How does a binder grip a surface where long, charged side chains lie among nonpolar patches and exposed backbone? That is the problem at this site on Rpo6, a subunit of archaeal DNA-directed RNA polymerase. Covering nonpolar atoms is favorable, but every polar group taken out of water needs a new partner.

The target sequence is: MHRTVVEKSKEGFEKPSKKISIGPPRLTKYEKARIVGARALQISMGAPILVKLPENIKDPVEIALYELEKGVLPITVRRKLPDGTYQDIPLKWLLEKSE

Our binder is a nanobody, numbered sequentially along its chain, and it starts as: QVQLVETGGGLVQPGGSLRLSCTASGFSFSSSEMNWVRQAPGKGLEWLSGISGDGSDTYYADSVKGRFTISRDNAKNTLYLQMNSLQPDDTAVYFCAKWMIIIKTPTGSDPDPDYWGQGTQVTVSS

Structure prediction before any mutation:
């Protein structure tokens, strides 16, 4: 079953809920390290920076971390189980704070 | 090569406890996020719990929060799952796993290899 948890239904004005069925409802340390590493490589190869940087941030890893913290990365995390099932989770869903 | 071996399963009465162990070899255990998953009869896999490489962060599915505790001993390359208050619906094969994560970016993906054990049977019966 494909689901979209950010979807507010047209017939109702109910707030959409996000459901993560594989793994925790937040980014793990390992996932963060993988994302920052992948983005830093892109940056070192000349990819455009997606945010305005503070003057003191120039290292690709630091830039990637800053972009992650600002929530601007167009990244999808796939969490895969051994039977081949998976869930594609927009990074934004994993960065939202519990309120 | 890479090997994950689960032990500690068995038959237990409802309300009982078991401690599962998973011994790892062939990779850098102390730098790897590890997870427990289970498969009940006739069902798909269910993620239960995860722990960071240094053990400082732990994660739990709502279905086991408060009853199960994940831990690791990096000196022994061993992952643990303490299971308390077991009920018949906890009956399953339990696997330890190094999680497979695919990060999708414009430059492609570089997925980590996933590693899975052979599983240990836990049966909770009245």
């Amino acid at each position: 079953m494909h689901r979209t948890v950010v979807e507010k239904s047209k017939e109702g004005f109910e707030k959409p809920s996000k459901k993560i069925s594989i793994g925790p409802p937040r980014l793990t340390k390992y996932e963060k390290a993988r994302i920052v590493g992948a983005r830093a490589l892109q940056i070192s190869m000349g990819a455009p920076i997606l945010v305005k940087l503070p003057e003191n941030i120039k290292d690709p890893v630091e830039i990637a971390l800053y972009e992650l913290e600002k929530g601007v990365l167009p990244i999808t995390v796939r969490r895969k189980l051994p039977d081949g099932t998976y869930q594609d989770i927009p990074l934004k869903w994993l960065l939202e704070k519990s309120e | 090569q890479v090997q994950l071996v689960e032990t500690g399963g068995g038959l237990v009465q409802p309300g009982g406890s078991l401690r599962l162990s998973c011994t790892a070899s062939g990779f850098s255990f102390s730098s790897s996020e590890m997870n427990w998953v289970r498969q009940a009869p006739g069902k798909g896999l269910e993620w239960l719990s995860g722990i960071s490489g240094d053990g400082s962060d732990t994660y739990y599915a709502d279905s086991v929060k408060g009853r199960f505790t994940i831990s690791r001993d990096n000196a022994k390359n061993t992952l643990y799952l303490q299971m308390n208050s077991l009920q018949p619906d906890d009956t399953a094969v339990y696997f330890c796993a190094k999680w497979m994560i695919i990060i999708k970016t414009p430059t492609g993906s570089d997925p980590d290899p996933d590693y899975w054990g052979q599983g240990t049977q836990v049966t909770v019966s009245s």

However plausible they seem, all the structures and binding effects here are computed, not measured. Each mutant is built on the best design so far, the baseline, and compared with it. Replacements are always in the binder.

## Mutant 1: E33Y

Is E33Y a neutral change as far as binding goes?

Prediction: No, it's detrimental. In CDR1, E33 hydrogen-bonds to target T28 and rests against target Y30. A bulky phenol may not fit where the carboxylate does, though the mutant has no reliable pose to confirm this.

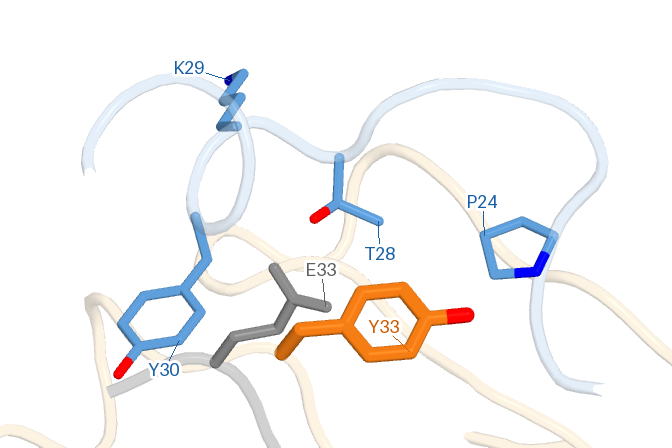
E33Y, with the old side chain gray, the new one orange, and target P24, T28, K29 and Y30 blue. The close-ups each come from a single predicted structure, whose polar contacts are dashed; the text counts only contacts that most of the models share.

## Mutant 2: Y59N

How, does Y59N change binding?

Prediction: It erodes binding. Y59 in CDR2 lies against target P24, R26 and T28 and hydrogen-bonds to the backbone of target K29. The new contacts are uncertain, but asparagine probably lacks the surface and reach for these jobs.

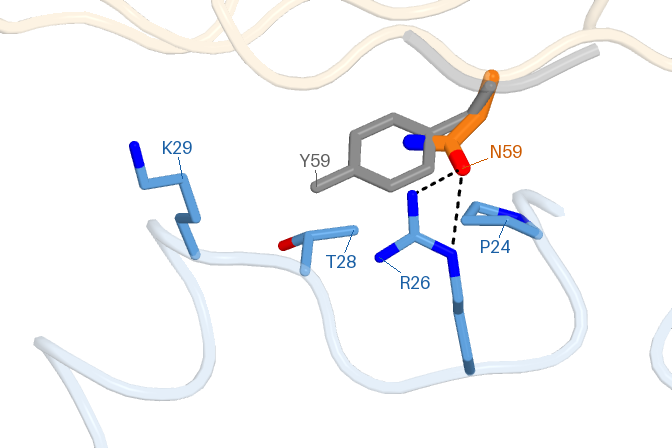
Y59N beside target P24, R26, T28 and K29.

## Mutant 3: D54G/P106V/D110R

Would D54G/P106V/D110R be preferred over the baseline?

Prediction: No, the baseline binds better. There, D54 in CDR2 grazes target K29, while in CDR3 P106 has no lasting contact and the D110 backbone hydrogen-bonds to target R34. Arginine could repel R34, but without a dependable pose or separate tests we cannot assign blame.

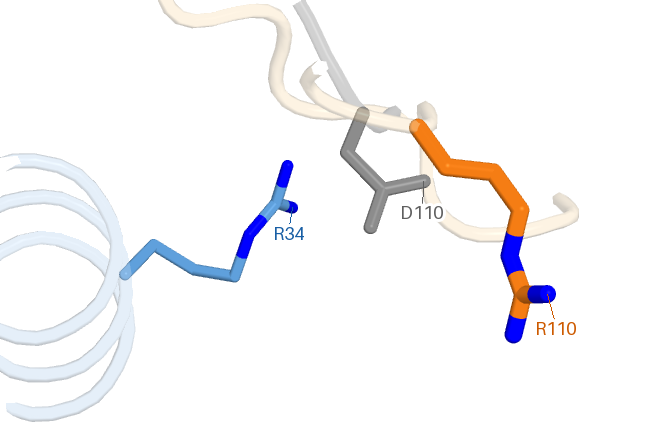
D110R beside target R34.

## Mutant 4: S56G

What's your call on S56G: keep, cut, or indifferent?

Prediction: Indifferent; binding is about flat. Glycine gives up this CDR2 serine's hydrogen bond to target K29, while binder D57 gains a salt bridge to the same lysine, perhaps compensating. The baseline retains serine.

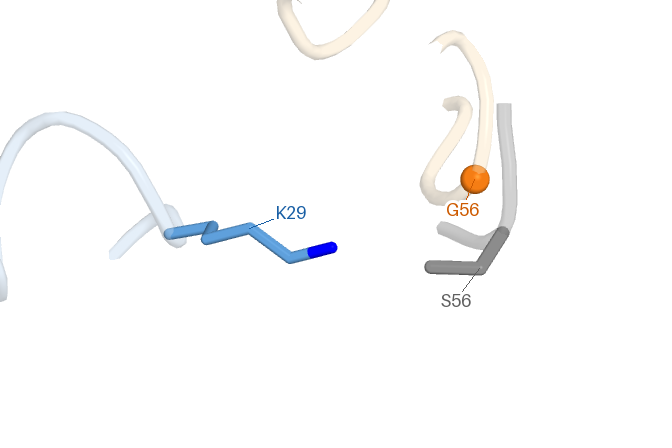
S56G beside target K29.

## Mutant 5: D54W

Is D54W neutral for binding?

Prediction: No, it's harmful. Binder D54 only brushes target K29, and the mutant cannot be placed with confidence, so contacts explain little. A small acid may simply suit the lysine's surroundings better than a large indole.

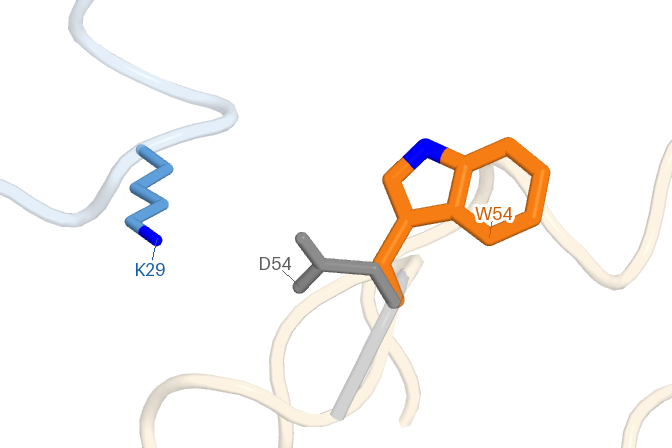
D54W near target K29.

## Mutant 6: S52G/Y59R/K104R

What does S52G/Y59R/K104R do to binding?

Prediction: It erodes binding severely. S52 in CDR2 hardly meets target K29, but binder Y59 has its ring contacts to lose. K104 in CDR3 pairs its backbone with target T76 and forms a salt bridge to target D88, close to the positive target R78. Either new arginine might sit badly on this basic surface, but the pose is unresolved and the effects are inseparable.

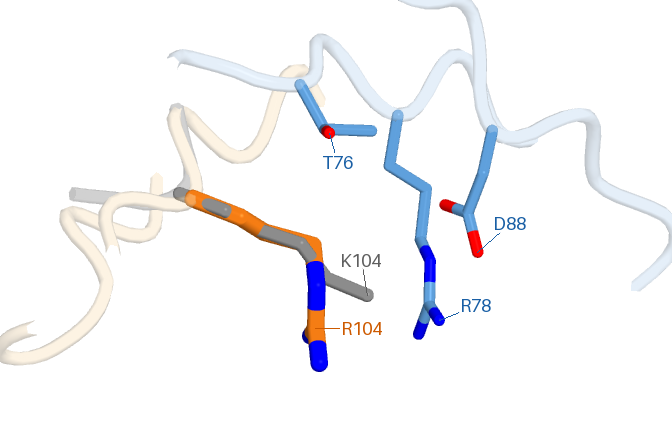
K104R among target T76, R78 and D88.

## Mutant 7: Y59N/I102R/P106V

Would Y59N/I102R/P106V engage the target better than the baseline?

Prediction: No, the baseline binds far better. Y59N is already unfavorable alone, and binder P106 has no steady partner. I102 in CDR3 pairs backbones with target R78 and leans against it, so arginine here could bring like charges together. No trustworthy pose emerges to check that inference.

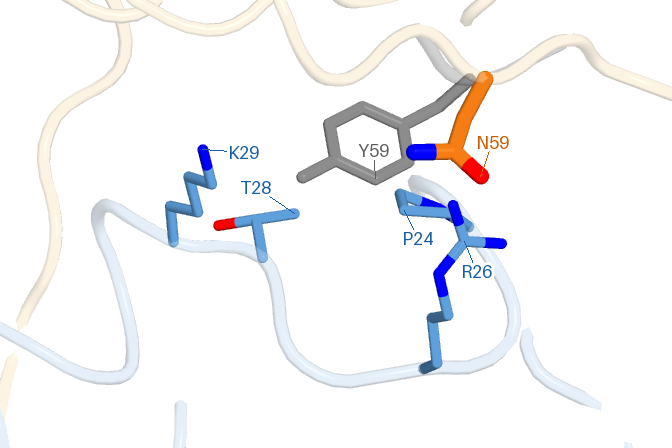
Y59N, with the mutant laid onto the baseline's pose, near target P24, R26, T28 and K29.

## Mutant 8: D110Y

Keep, cut, or indifferent: where does D110Y belong?

Prediction: Keep; binding improves greatly. The backbone hydrogen bond to target R34 survives, and tyrosine adds packing against target A38 and a hydrogen bond to target Q42. A ring tipped with a hydroxyl seems well matched to this partly nonpolar, partly polar helix face. This mutant becomes the baseline.

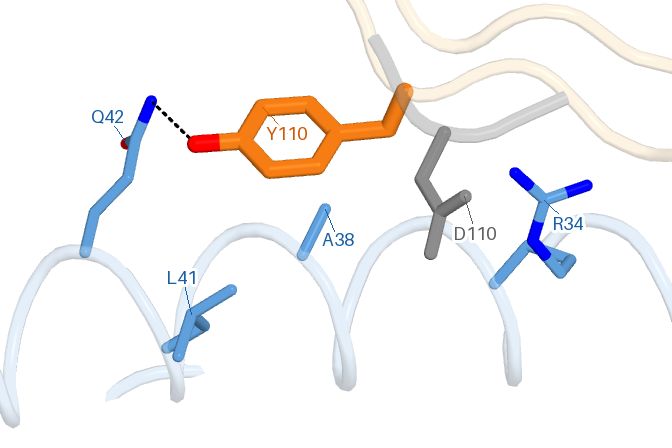
D110Y with target R34, A38, L41 and Q42.

## Mutant 9: S52K

Is S52K a neutral replacement?

Prediction: No, it's strongly detrimental. In the current baseline, S52 sits against target K29. A second lysine plausibly brings both crowding and repulsion, although the mutant's placement is uncertain.

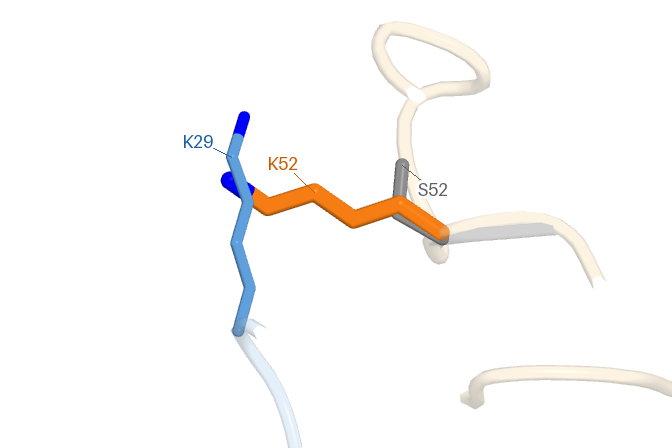
S52K, with the mutant laid onto the baseline's pose, near target K29.

## Mutant 10: T107Y

How does T107Y change binding?

Prediction: It boosts binding. T107 in CDR3 hydrogen-bonds to target Q42, whereas tyrosine lies against Q42 and reaches target A47. The broader packing apparently outweighs the lost hydrogen bond. T107Y joins D110Y in the baseline.

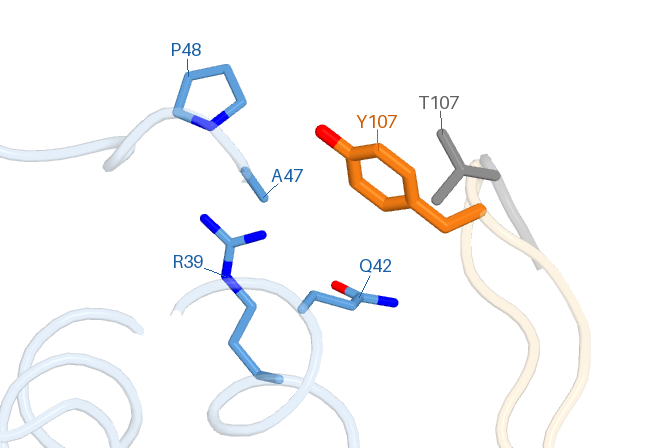
T107Y with target R39, Q42, A47 and P48.

## Mutant 11: D57Q

Would D57Q be preferred over this baseline?

Prediction: No; neither binds appreciably better. D57 in CDR2 rests against target K29, and glutamine only skims it. Neither that contact nor the negative charge appears essential. D57 stays.

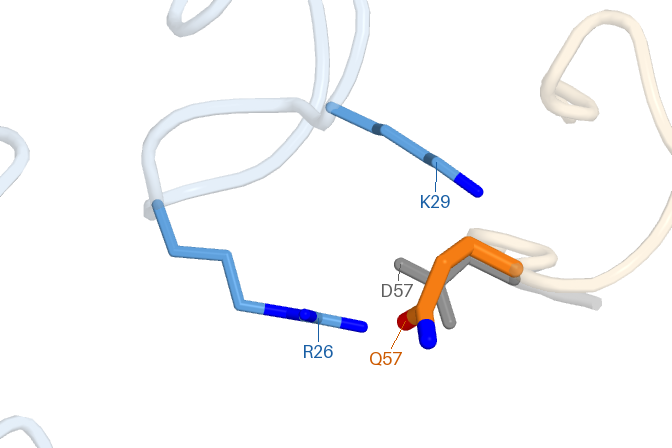
D57Q near target R26 and K29.

## Mutant 12: W99D/P111G/D112G

What's the call on W99D/P111G/D112G: keep, cut, or indifferent?

Prediction: Indifferent; binding is roughly unchanged. Yet much shifts in CDR3. W99D trades packing against target I22, G23 and L81 for a hydrogen bond to target Y30. P111G loses a backbone hydrogen bond to target R34, and D112G loses a salt bridge to R34 and a hydrogen bond to Y30.

New packing may offset these losses: binder V37, I102 and K104 meet target P82, K80 and R78, respectively. The baseline stands.

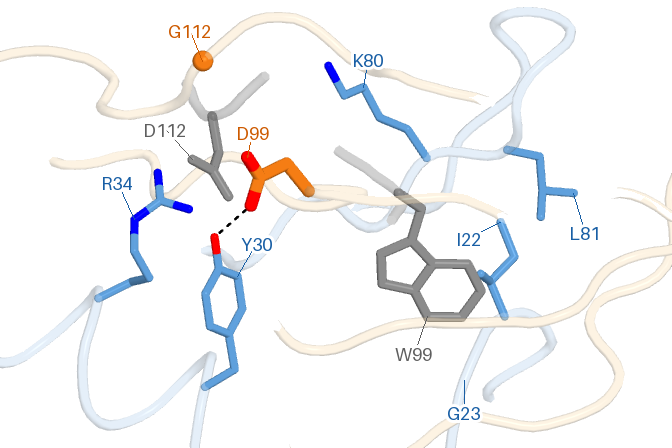
W99D and D112G with target I22, G23, Y30, R34, K80 and L81.

## Mutant 13: I102L

Is I102L neutral as far as binding goes?

Prediction: No, it's detrimental. Both residues pair backbones with target R78 and pack against it, so the contacts do not explain the loss. One possibility is that isoleucine, branched at its beta carbon, better supports an extended strand.

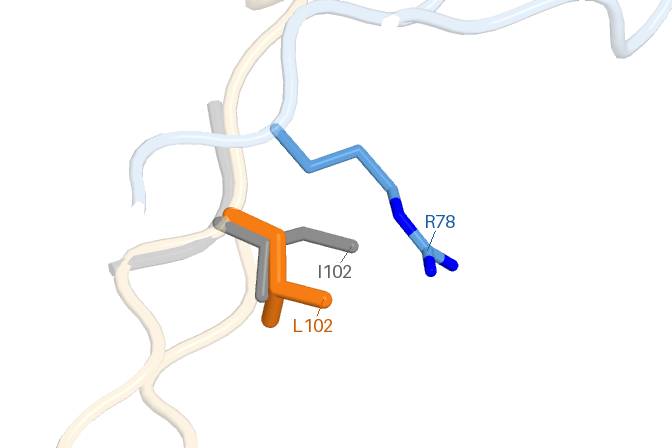
I102L beside target R78.

## Mutant 14: T105L

In brief, how does T105L affect binding?

Prediction: It erodes binding sharply. T105 in CDR3 hydrogen-bonds to target Q42 and touches target I75. Leucine contacts target A38, Q42 and I75, but has no hydroxyl for that bond. Farther away, binder Y59 loses its hydrogen bond to the target K29 backbone, while binder D57 gains a salt bridge to K29. The larger side chain may cover a polar group and nudge the whole binder.

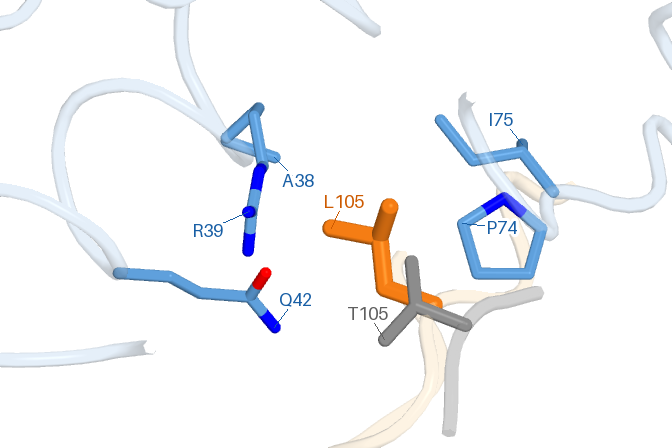
T105L among target A38, R39, Q42, P74 and I75.

## Mutant 15: P111A

Would you choose P111A over the baseline?

Prediction: No, the baseline binds much better. The backbones of binder P111 and Y110 both hydrogen-bond to target R34, and with alanine neither does. Proline probably shapes the loop for these bonds. That need seems to depend on context, since glycine is tolerated here alongside W99D and D112G.

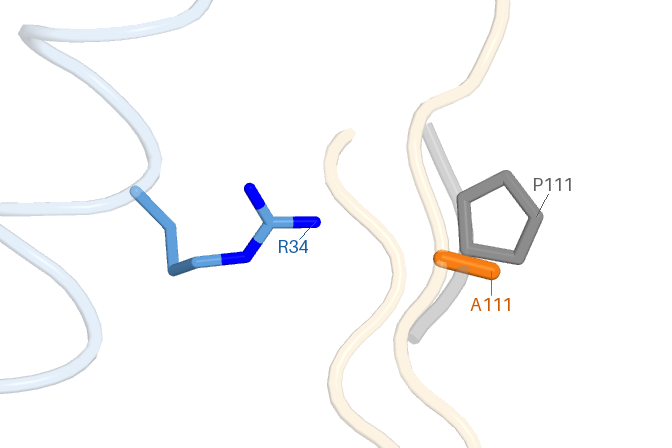
P111A near target R34.

## Mutant 16: W99L/I101V/D112G

Keep, cut, or indifferent: what about W99L/I101V/D112G?

Prediction: Keep; binding improves greatly. Leucine at 99 leaves target I22 and G23, holds on to target L81 and adds target P82, which binder framework residue V37 now also meets. Valine at 101 loses target R79 but retains packing against target Y30 and E31 and the backbone bond to target R34. Glycine at 112 gives up the aspartate's bonds to Y30 and R34.

Smaller side chains may let the binder settle better against the target loop around P82, but no single replacement can take the credit. All three are carried forward.

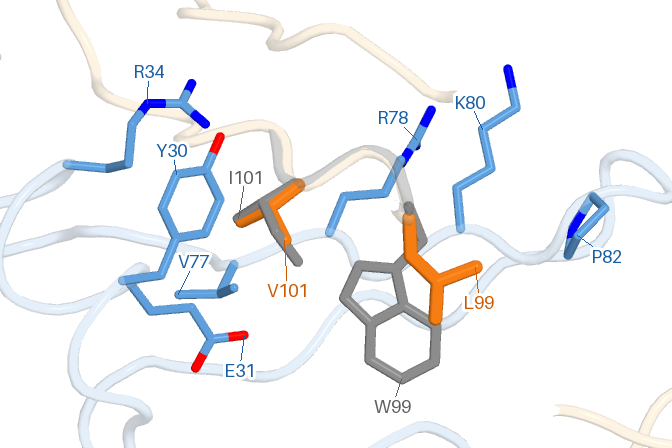
W99L and I101V with target Y30, E31, R34, V77, R78, K80 and P82.

## The resulting design

The best design overall is W99L/I101V/T107Y/D110Y/D112G. It is predicted to bind far better than the start, and its interface is modelled with confidence.

Its sequence is: QVQLVETGGGLVQPGGSLRLSCTASGFSFSSSEMNWVRQAPGKGLEWLSGISGDGSDTYYADSVKGRFTISRDNAKNTLYLQMNSLQPDDTAVYFCAKLMVIIKTPYGSYPGPDYWGQGTQVTVSS

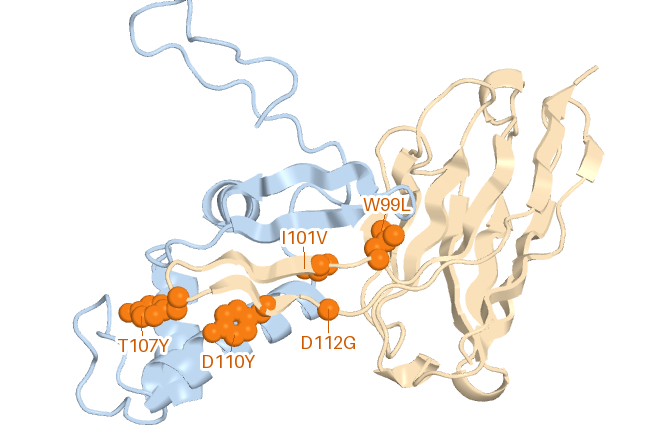
The whole final complex, with the target pale blue, the binder pale orange, and side chains that differ from the start as orange spheres.

## What does this target want?

The predictions favor a CDR3 that runs along the target's strand, with binder M100, I102 and K104 pairing backbones with target K80, R78 and T76. Isoleucine is preferred to leucine at 102, and lysine at 104 reaches target D88. Between them, nonpolar V101 and I103 of the binder meet the target helix.

Around target Q42, they favor tyrosines at binder positions 107 and 110 but a small hydroxyl-bearing residue at 105, with proline at 111 presenting backbone to target R34. Target L81 and P82 take a nonpolar cover from binder L99 and framework V37, L45 and W116. Leucine at 99 is supported only as a package with valine at 101 and glycine at 112.

Near target T28, the predictions favor retaining binder E33 and Y59. Beside target K29, binder positions 56 and 57 tolerate the replacements tried, whereas lysine at 52 and tryptophan at 54 are best avoided. So is extra bulk at 33 or 105, where the replacements tried remove a hydrogen-bonding side chain and are predicted to weaken binding.